Client: The site on this target, elongation factor 1-beta from a Euryarchaeota archaeon, mixes greasy side chains with acidic ones. How does a nanobody cover the first kind without paying too much to strip water from the second?

The target sequence is: MGTVSVIYRVLPQDVETNIETIMEEIKKAVPSDVTLRGMQVKDVAFGLKEVLVAVLMKDEGGKADEVEKKLSTISGVGSVDVLDITLV

The starting nanobody is: EVQLQASGGGLVQAGGSLRLSCAASRSISSLIAVGWYRQAPGKQRELVASIFRGGKLEYPDSVKGRFAISRDNAENTVYLQMNSLKPEDTAVYYCNTLDMRAQEFWGQGTQVTVSS

In silico complex, binder last:
Amino acid sequence: MGTVSVIYRVLPQDVETNIETIMEEIKKAVPSDVTLRGMQVKDVAFGLKEVLVAVLMKDEGGKADEVEKKLSTISGVGSVDVLDITLV
Amino acid sequence: EVQLQASGGGLVQAGGSLRLSCAASRSISSLIAVGWYRQAPGKQRELVASIFRGGKLEYPDSVKGRFAISRDNAENTVYLQMNSLKPEDTAVYYCNTLDMRAQEFWGQGTQVTVSS
């Protein structure tokens, strides 16, 4: 059973919640069996910023989707996308 | 892909009003944000109004209280009501959208000219 690297894009729903608050909630939302490698903030549009979230997890069916759903439930998040999945 | 068609620009005297319209080729209710930018000659493009998916509206101080953005989800149309227009509001106005994948789509500009 291998390990995968996943990159998520977390996009806020508006400018009300500052990006640092969302980053703290991301840290809390990542399951204990998933390793958070890092987060990067980028400007997008309309004054919004996005967070690129890099994690490591076991290559188990449905795990990446499970994490995506957890990130999507964070207050102030408008969308979450999987940008990349790579076996490592 | 979202296609955007902006209209409603023109020449108006200072103190007057105009309403801009932006028709979208697909549903705007699922977009993260929709709004309007403007660019005057020799100036950088600036945001003048936005509606976020949850209904939050944002305006810069330069137009706050004078401009009002709204949307009609059934018609897939965004509006910008511009009141108490000033010569400084003269610019090309562009409608803009941001989708759930963080991709931007831009309409063609419509010229607004405010004479003194």

Consultant: That is the problem to keep in mind. All structures and binding effects here are computed predictions rather than measurements. Numbering is sequential along each chain, not by an antibody scheme.

The target's F46 sits in a loop, met by the binder's A33, Y37, L47, S50, F52, N96 and L98. The binder's CDR2 also faces the target's D14, V15 and E16, while CDR3 reaches strand residues including R9, A45 and S79.

Client: True or false: N96S+M100K boosts the binder's affinity.

Consultant: True, predicted affinity goes up. Both mutations are in CDR3. The smaller S96 largely withdraws from the target's F46, while K100 keeps the backbone hydrogen bond to the target's S79. Elsewhere, the binder's R53 gains a hydrogen bond to the backbone of the target's G78, and its A102 leaves the target's L11. That new bond may help, but neither mutation can be credited alone. This becomes the best design so far.

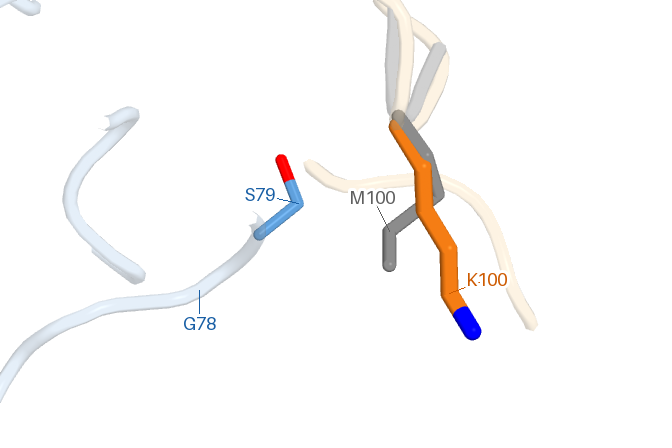
M100K near the target's G78 and S79, with the old side chain gray, the new one orange and target residues blue. These views use one predicted model apiece and draw its polar contacts as dashes; the text goes by what most predictions agree on, which may be fewer bonds.

Client: After V34M+K100S+A102G, does the binder attach better than before?

Consultant: No, it is predicted to attach far less well. M34 in CDR1 stays marginal to the target's F46, and S100 keeps the bond to S79. G102, with no side chain, only grazes the target's R9, where alanine rested. Despite some new contacts, the binder's Y37 loses its hydrogen bond to the F46 backbone, and its I32 leaves the target's L11 and G78. I suspect a shifted fit, and the candidate is dropped.

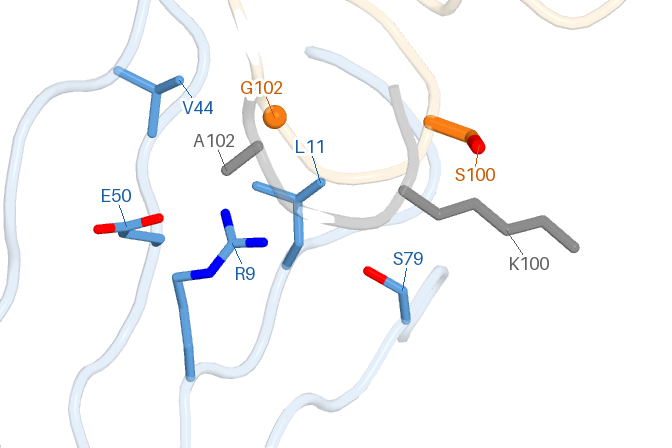
A102G and K100S with the target's R9, L11, V44, E50 and S79.

Client: Should I expect E58D+T97I to leave binding intact, or change it?

Consultant: Expect it to stay about intact. The shorter D58 in CDR2 draws back from the target's V15, and position 97 in CDR3 only skims F46 with either side chain. Neither mutation is kept.

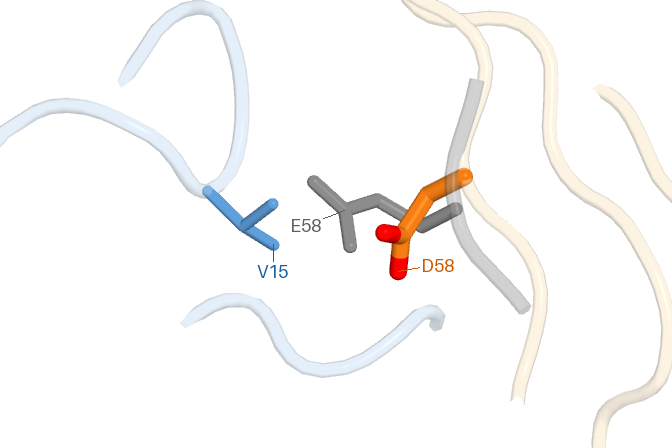
E58D beside the target's V15.

Client: Does the K56L variant bind more tightly than the best design so far?

Consultant: Yes, more tightly in the prediction. In CDR2, K56 lies against the target's D14 and E16 and forms a salt bridge with E16. Leucine gives up the bridge but keeps both contacts. Surface salt bridges often barely repay the cost of shedding water, so leucine may do better by covering the carbon portions of those residues. K56L is carried forward.

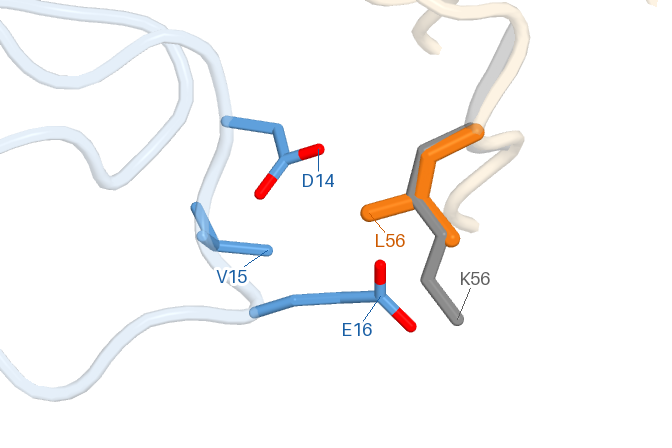
K56L facing the target's D14, V15 and E16.

Client: True or false: G35D+R53Y raises affinity.

Consultant: False; predicted affinity falls steeply, and the model cannot place the binder reliably. Beforehand, G35 in CDR1 lies at the edge of the target's F46, and R53 in CDR2 bonds to the G78 backbone. A charge beside that ring or the loss of arginine could be responsible, but there are no trustworthy new contacts to consult. The pair is discarded.

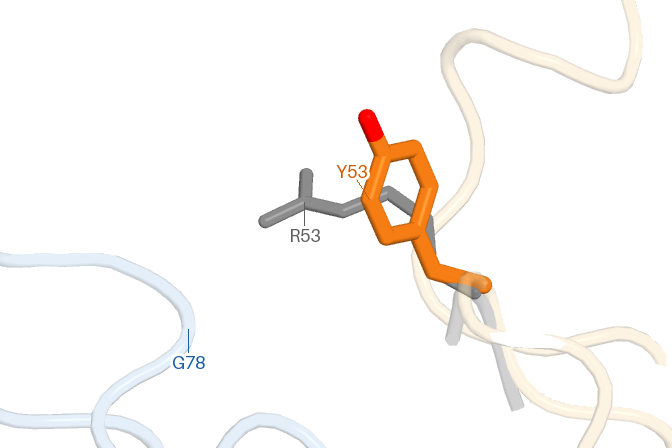
R53Y near the target's G78, with the variant laid onto the earlier design's pose.

Client: With L31F+E58D+E104Q, does the binder attach better?

Consultant: Yes, it is modelled as attaching better. Position 31 in CDR1 has no steady target contact before or after. D58 still meets the target's V15, and Q104 in CDR3 still meets A45, while the binder's S50 and K100 lose some packing against F46 and S79. These contacts don't explain the gain. Removing a negative charge could suit an acidic target, but that is an inference. All three mutations join the best design so far.

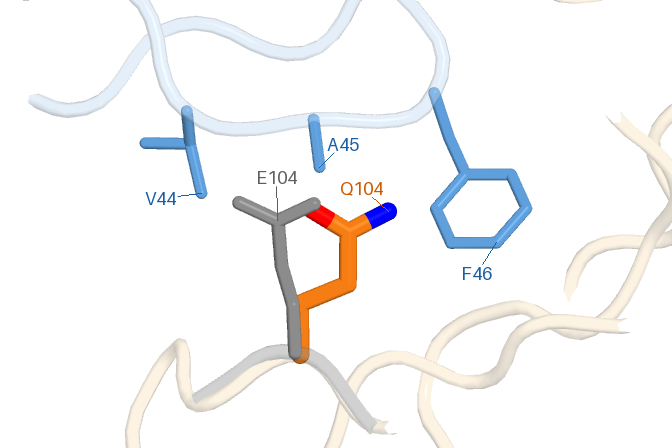
E104Q alongside the target's V44, A45 and F46.

Client: Would V34L change binding or leave it intact?

Consultant: It leaves predicted binding about intact. Like valine, leucine at this CDR1 position hardly reaches the target's F46. The binder's L98 loses its contact with the target's A45, at no evident cost. V34 stays.

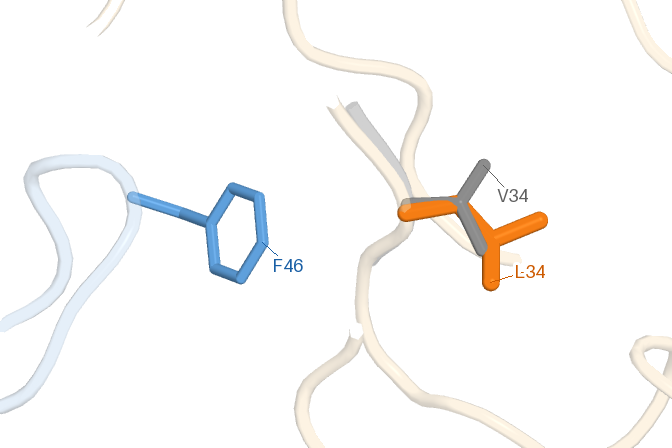
V34L near the target's F46.

Client: Does the I32V variant bind more tightly than the best design so far?

Consultant: No, the model has it binding about as tightly. Isoleucine in CDR1 rests against the target's G78, whereas valine rests against L11. One small nonpolar contact seems to substitute for another, and I32 is retained.

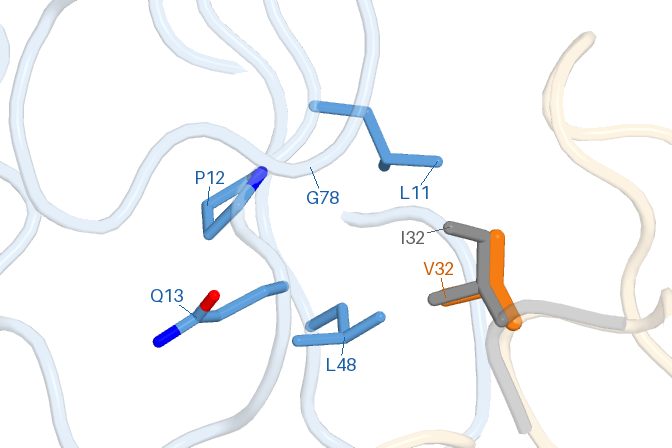
I32V among the target's L11, P12, Q13, L48 and G78.

Client: True or false: D99T strengthens binding.

Consultant: False; predicted affinity stays level. Either side chain at this CDR3 position only brushes the target's L11. So removing a negative charge is not automatically useful, and D99 stays.

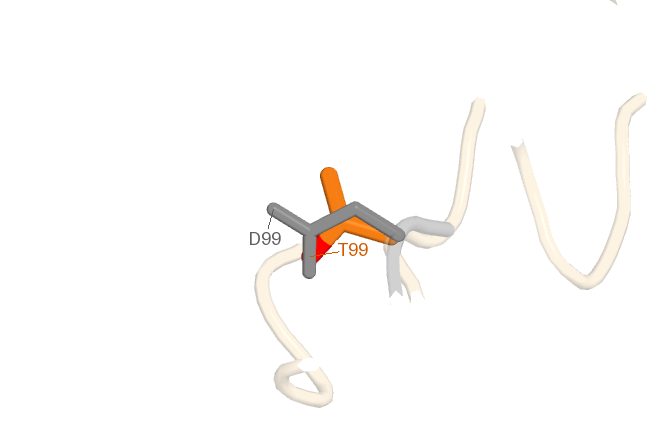
D99T, with no target residue close enough to be drawn.

Client: Does the binder attach better after F52V+R53K+L56I?

Consultant: No, far less well by prediction. All three are in CDR2. F52 spans the target's D14, V15, F46 and L48, but valine reaches only D14 and L48. I56 keeps D14 and loses E16, while K53 only skims Q13 and G78. Losing the ring that bridges two target loops is a plausible cause, though this candidate doesn't isolate it. It is set aside.

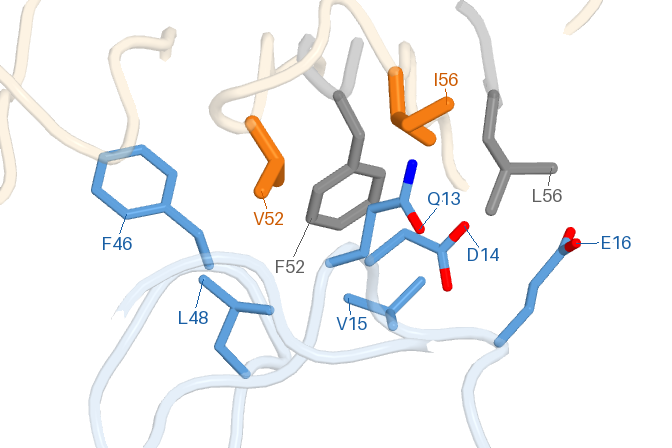
F52V and L56I opposite the target's Q13, D14, V15, E16, F46 and L48.

Client: Should I expect G35Y+L56M to preserve binding, or change it?

Consultant: Expect a large change for the worse, with no dependable binding pose. The binder's G35 borders the target's F46, and its L56 covers D14 and E16. Tyrosine may not fit where glycine sits, although methionine's part can't be separated out. Neither is adopted.

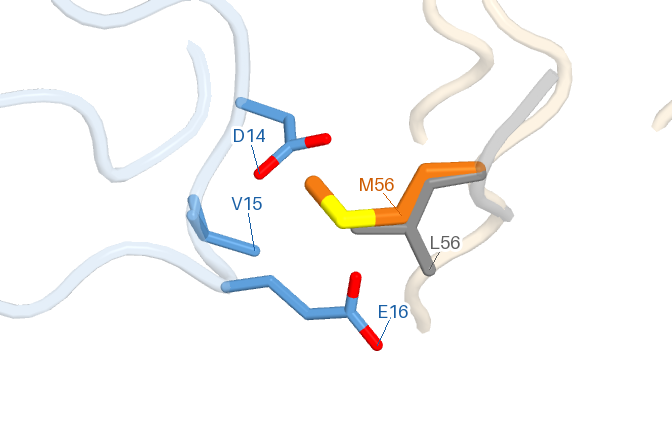
L56M by the target's D14, V15 and E16, with the variant superimposed on the earlier design's pose.

Client: Does A102M+Q104D bind more tightly than the best design so far?

Consultant: No, it is computed to bind far less tightly. In CDR3, M102 extends alanine's contact with the target's R9 to L11, V44 and E50. However, D104 has no steady contact where glutamine met A45, and the binder's I32 leaves the target's G78. Methionine may crowd the strands, or the short, charged aspartate may suit A45 poorly. More contacts need not mean a better fit, and the pair is dropped.

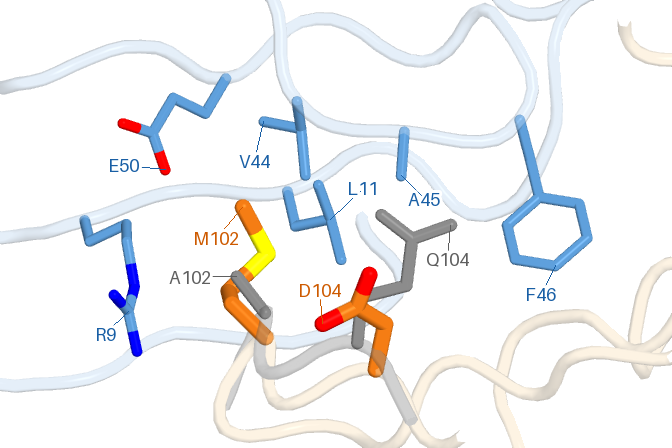
A102M and Q104D with the target's R9, L11, V44, A45, F46 and E50.

Client: True or false: R101N improves affinity.

Consultant: False; computed affinity is about level. This CDR3 residue keeps its backbone hydrogen bond to the target's R9, and asparagine adds a hydrogen bond to D81. The new bond may merely replace bonds to water. R101 remains.

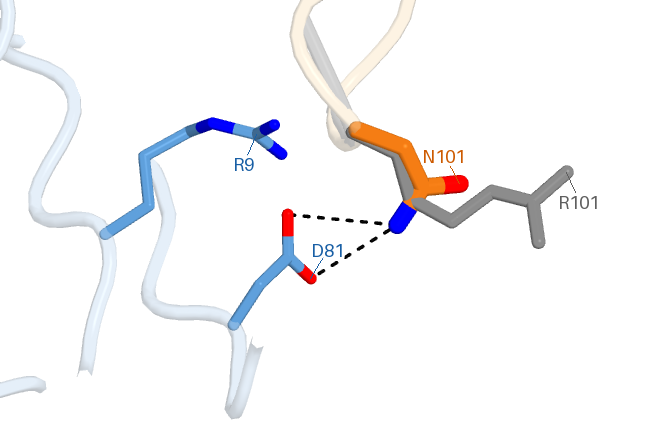
R101N next to the target's R9 and D81.

Client: After F52L, does the binder attach better than before?

Consultant: No, its predicted attachment is much weaker. Leucine keeps only the target's V15, giving up D14, F46 and L48. The binder's L56 and I32 also lose D14 and G78 respectively, although its S50 regains F46. Since this is a lone mutation, it shows that being greasy is not enough here: the broad, flat ring is probably what spans the gap. F52 stays.

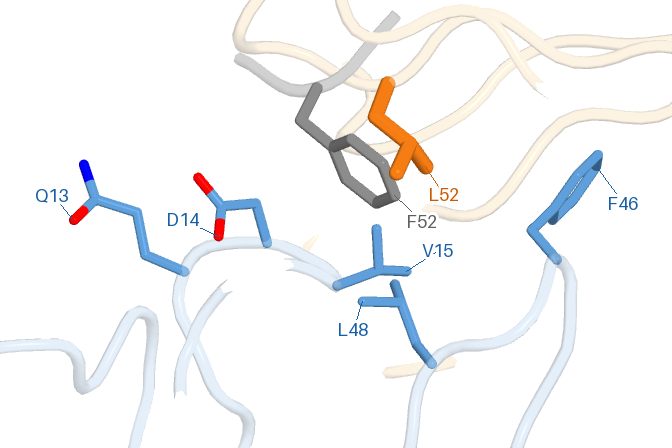
F52L amid the target's Q13, D14, V15, F46 and L48.

Client: Would S50Y leave binding intact, or change it?

Consultant: It changes it for the worse, according to the prediction. Serine in CDR2 hardly meets the target's F46, while tyrosine presses against it. But the binder's F52 then loses F46, and its I32 loses G78, even as its A102 gains L11. The new ring seems to displace a more useful one, so S50 is kept.

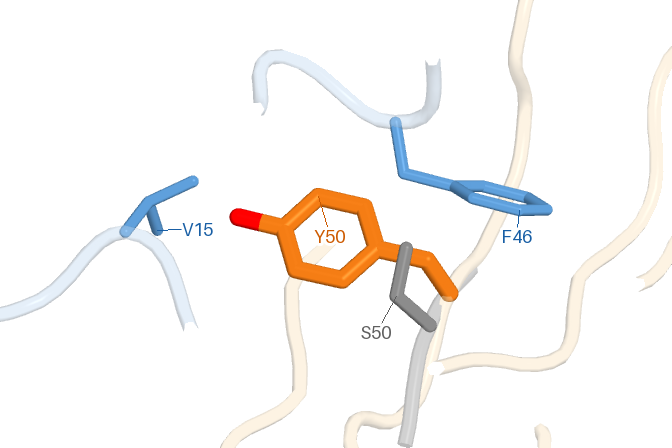
S50Y beside the target's V15 and F46.

Client: Does A33I+V34M bind more tightly than the best design so far?

Consultant: No, far less tightly in the model. In CDR1, I33 touches the target's L48 as well as F46, while M34 remains peripheral. The binder's F52 loses those very residues, which suggests that isoleucine takes its space. Still, V34M appears in an earlier weakened candidate too and could share the blame. Neither is carried forward.

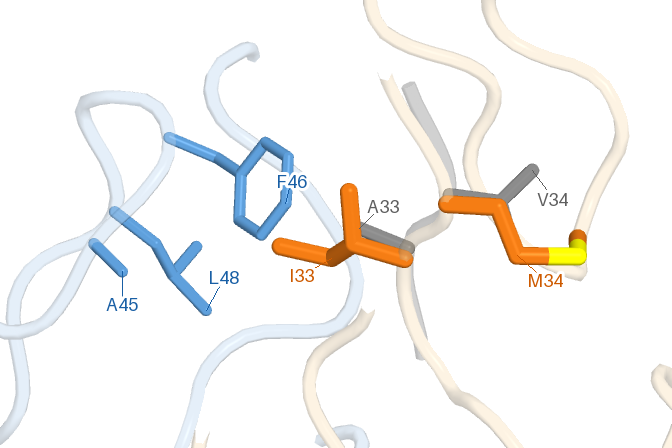
A33I and V34M near the target's A45, F46 and L48.

Client: True or false: G35T+L56P+D58G boosts affinity.

Consultant: False; predicted affinity drops sharply, and no pose can be trusted. The mutations add bulk beside the target's F46 and replace the side chains covering D14, E16 and V15. Proline and glycine could also distort CDR2. Every candidate replacing the binder's G35 loses a reliable pose, though always with other mutations present. This one is discarded.

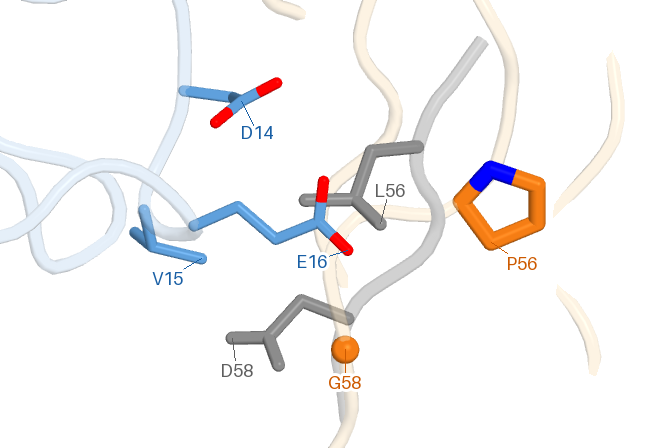
L56P and D58G near the target's D14, V15 and E16, with the variant overlaid on the earlier design's pose.

Client: With K100H, does the binder attach better?

Consultant: No, it is predicted to attach about as before. Histidine keeps the hydrogen bond to the target's S79, as methionine, lysine and serine do, presumably because the binder's backbone makes it. K100 stays.

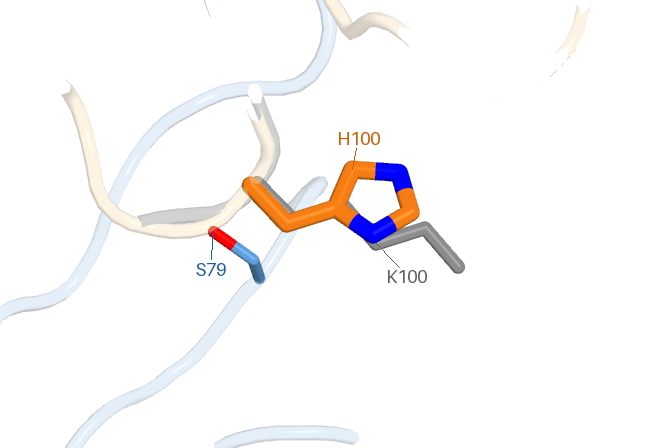
K100H beside the target's S79.

Client: Which design comes out best overall?

Consultant: The one carrying L31F+K56L+E58D+N96S+M100K+E104Q. Its predicted binding is far better than the starting design's, and its interface is modelled with confidence.

Its sequence is: EVQLQASGGGLVQAGGSLRLSCAASRSISSFIAVGWYRQAPGKQRELVASIFRGGLLDYPDSVKGRFAISRDNAENTVYLQMNSLKPEDTAVYYCSTLDKRAQQFWGQGTQVTVSS

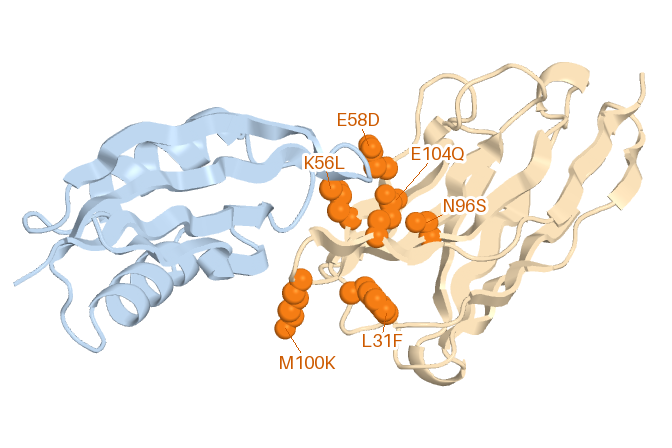
The whole final complex, with the target pale blue, the binder pale orange and side chains that differ from the start as orange spheres.

Client: So what does this target want from a binder?

Consultant: The predictions favor a snug, nonpolar cradle for the target's F46, built from the binder's A33, Y37, L47, F52 and L98, with Y37 also bonding to the target's backbone. The binder's position 52 does best with its aromatic ring, which links both target loops. At 56, leucine is favored over lysine, even opposite acidic residues.

In CDR3, the binder's 100 and 101 bond through their backbones to the target's S79 and R9 and tolerate some side-chain variety. The best design also has alanine at 102 against R9 and neutral glutamine at 104 against A45, though neither is tested alone.

The predictions argue against shrinking F52 or crowding it with bulk at 50. Less certainly, they discourage enlarging A33 or G35, methionine at 34, and aspartate at 104. They favor keeping the residues around the target's F46 small enough to leave the binder's F52 its room.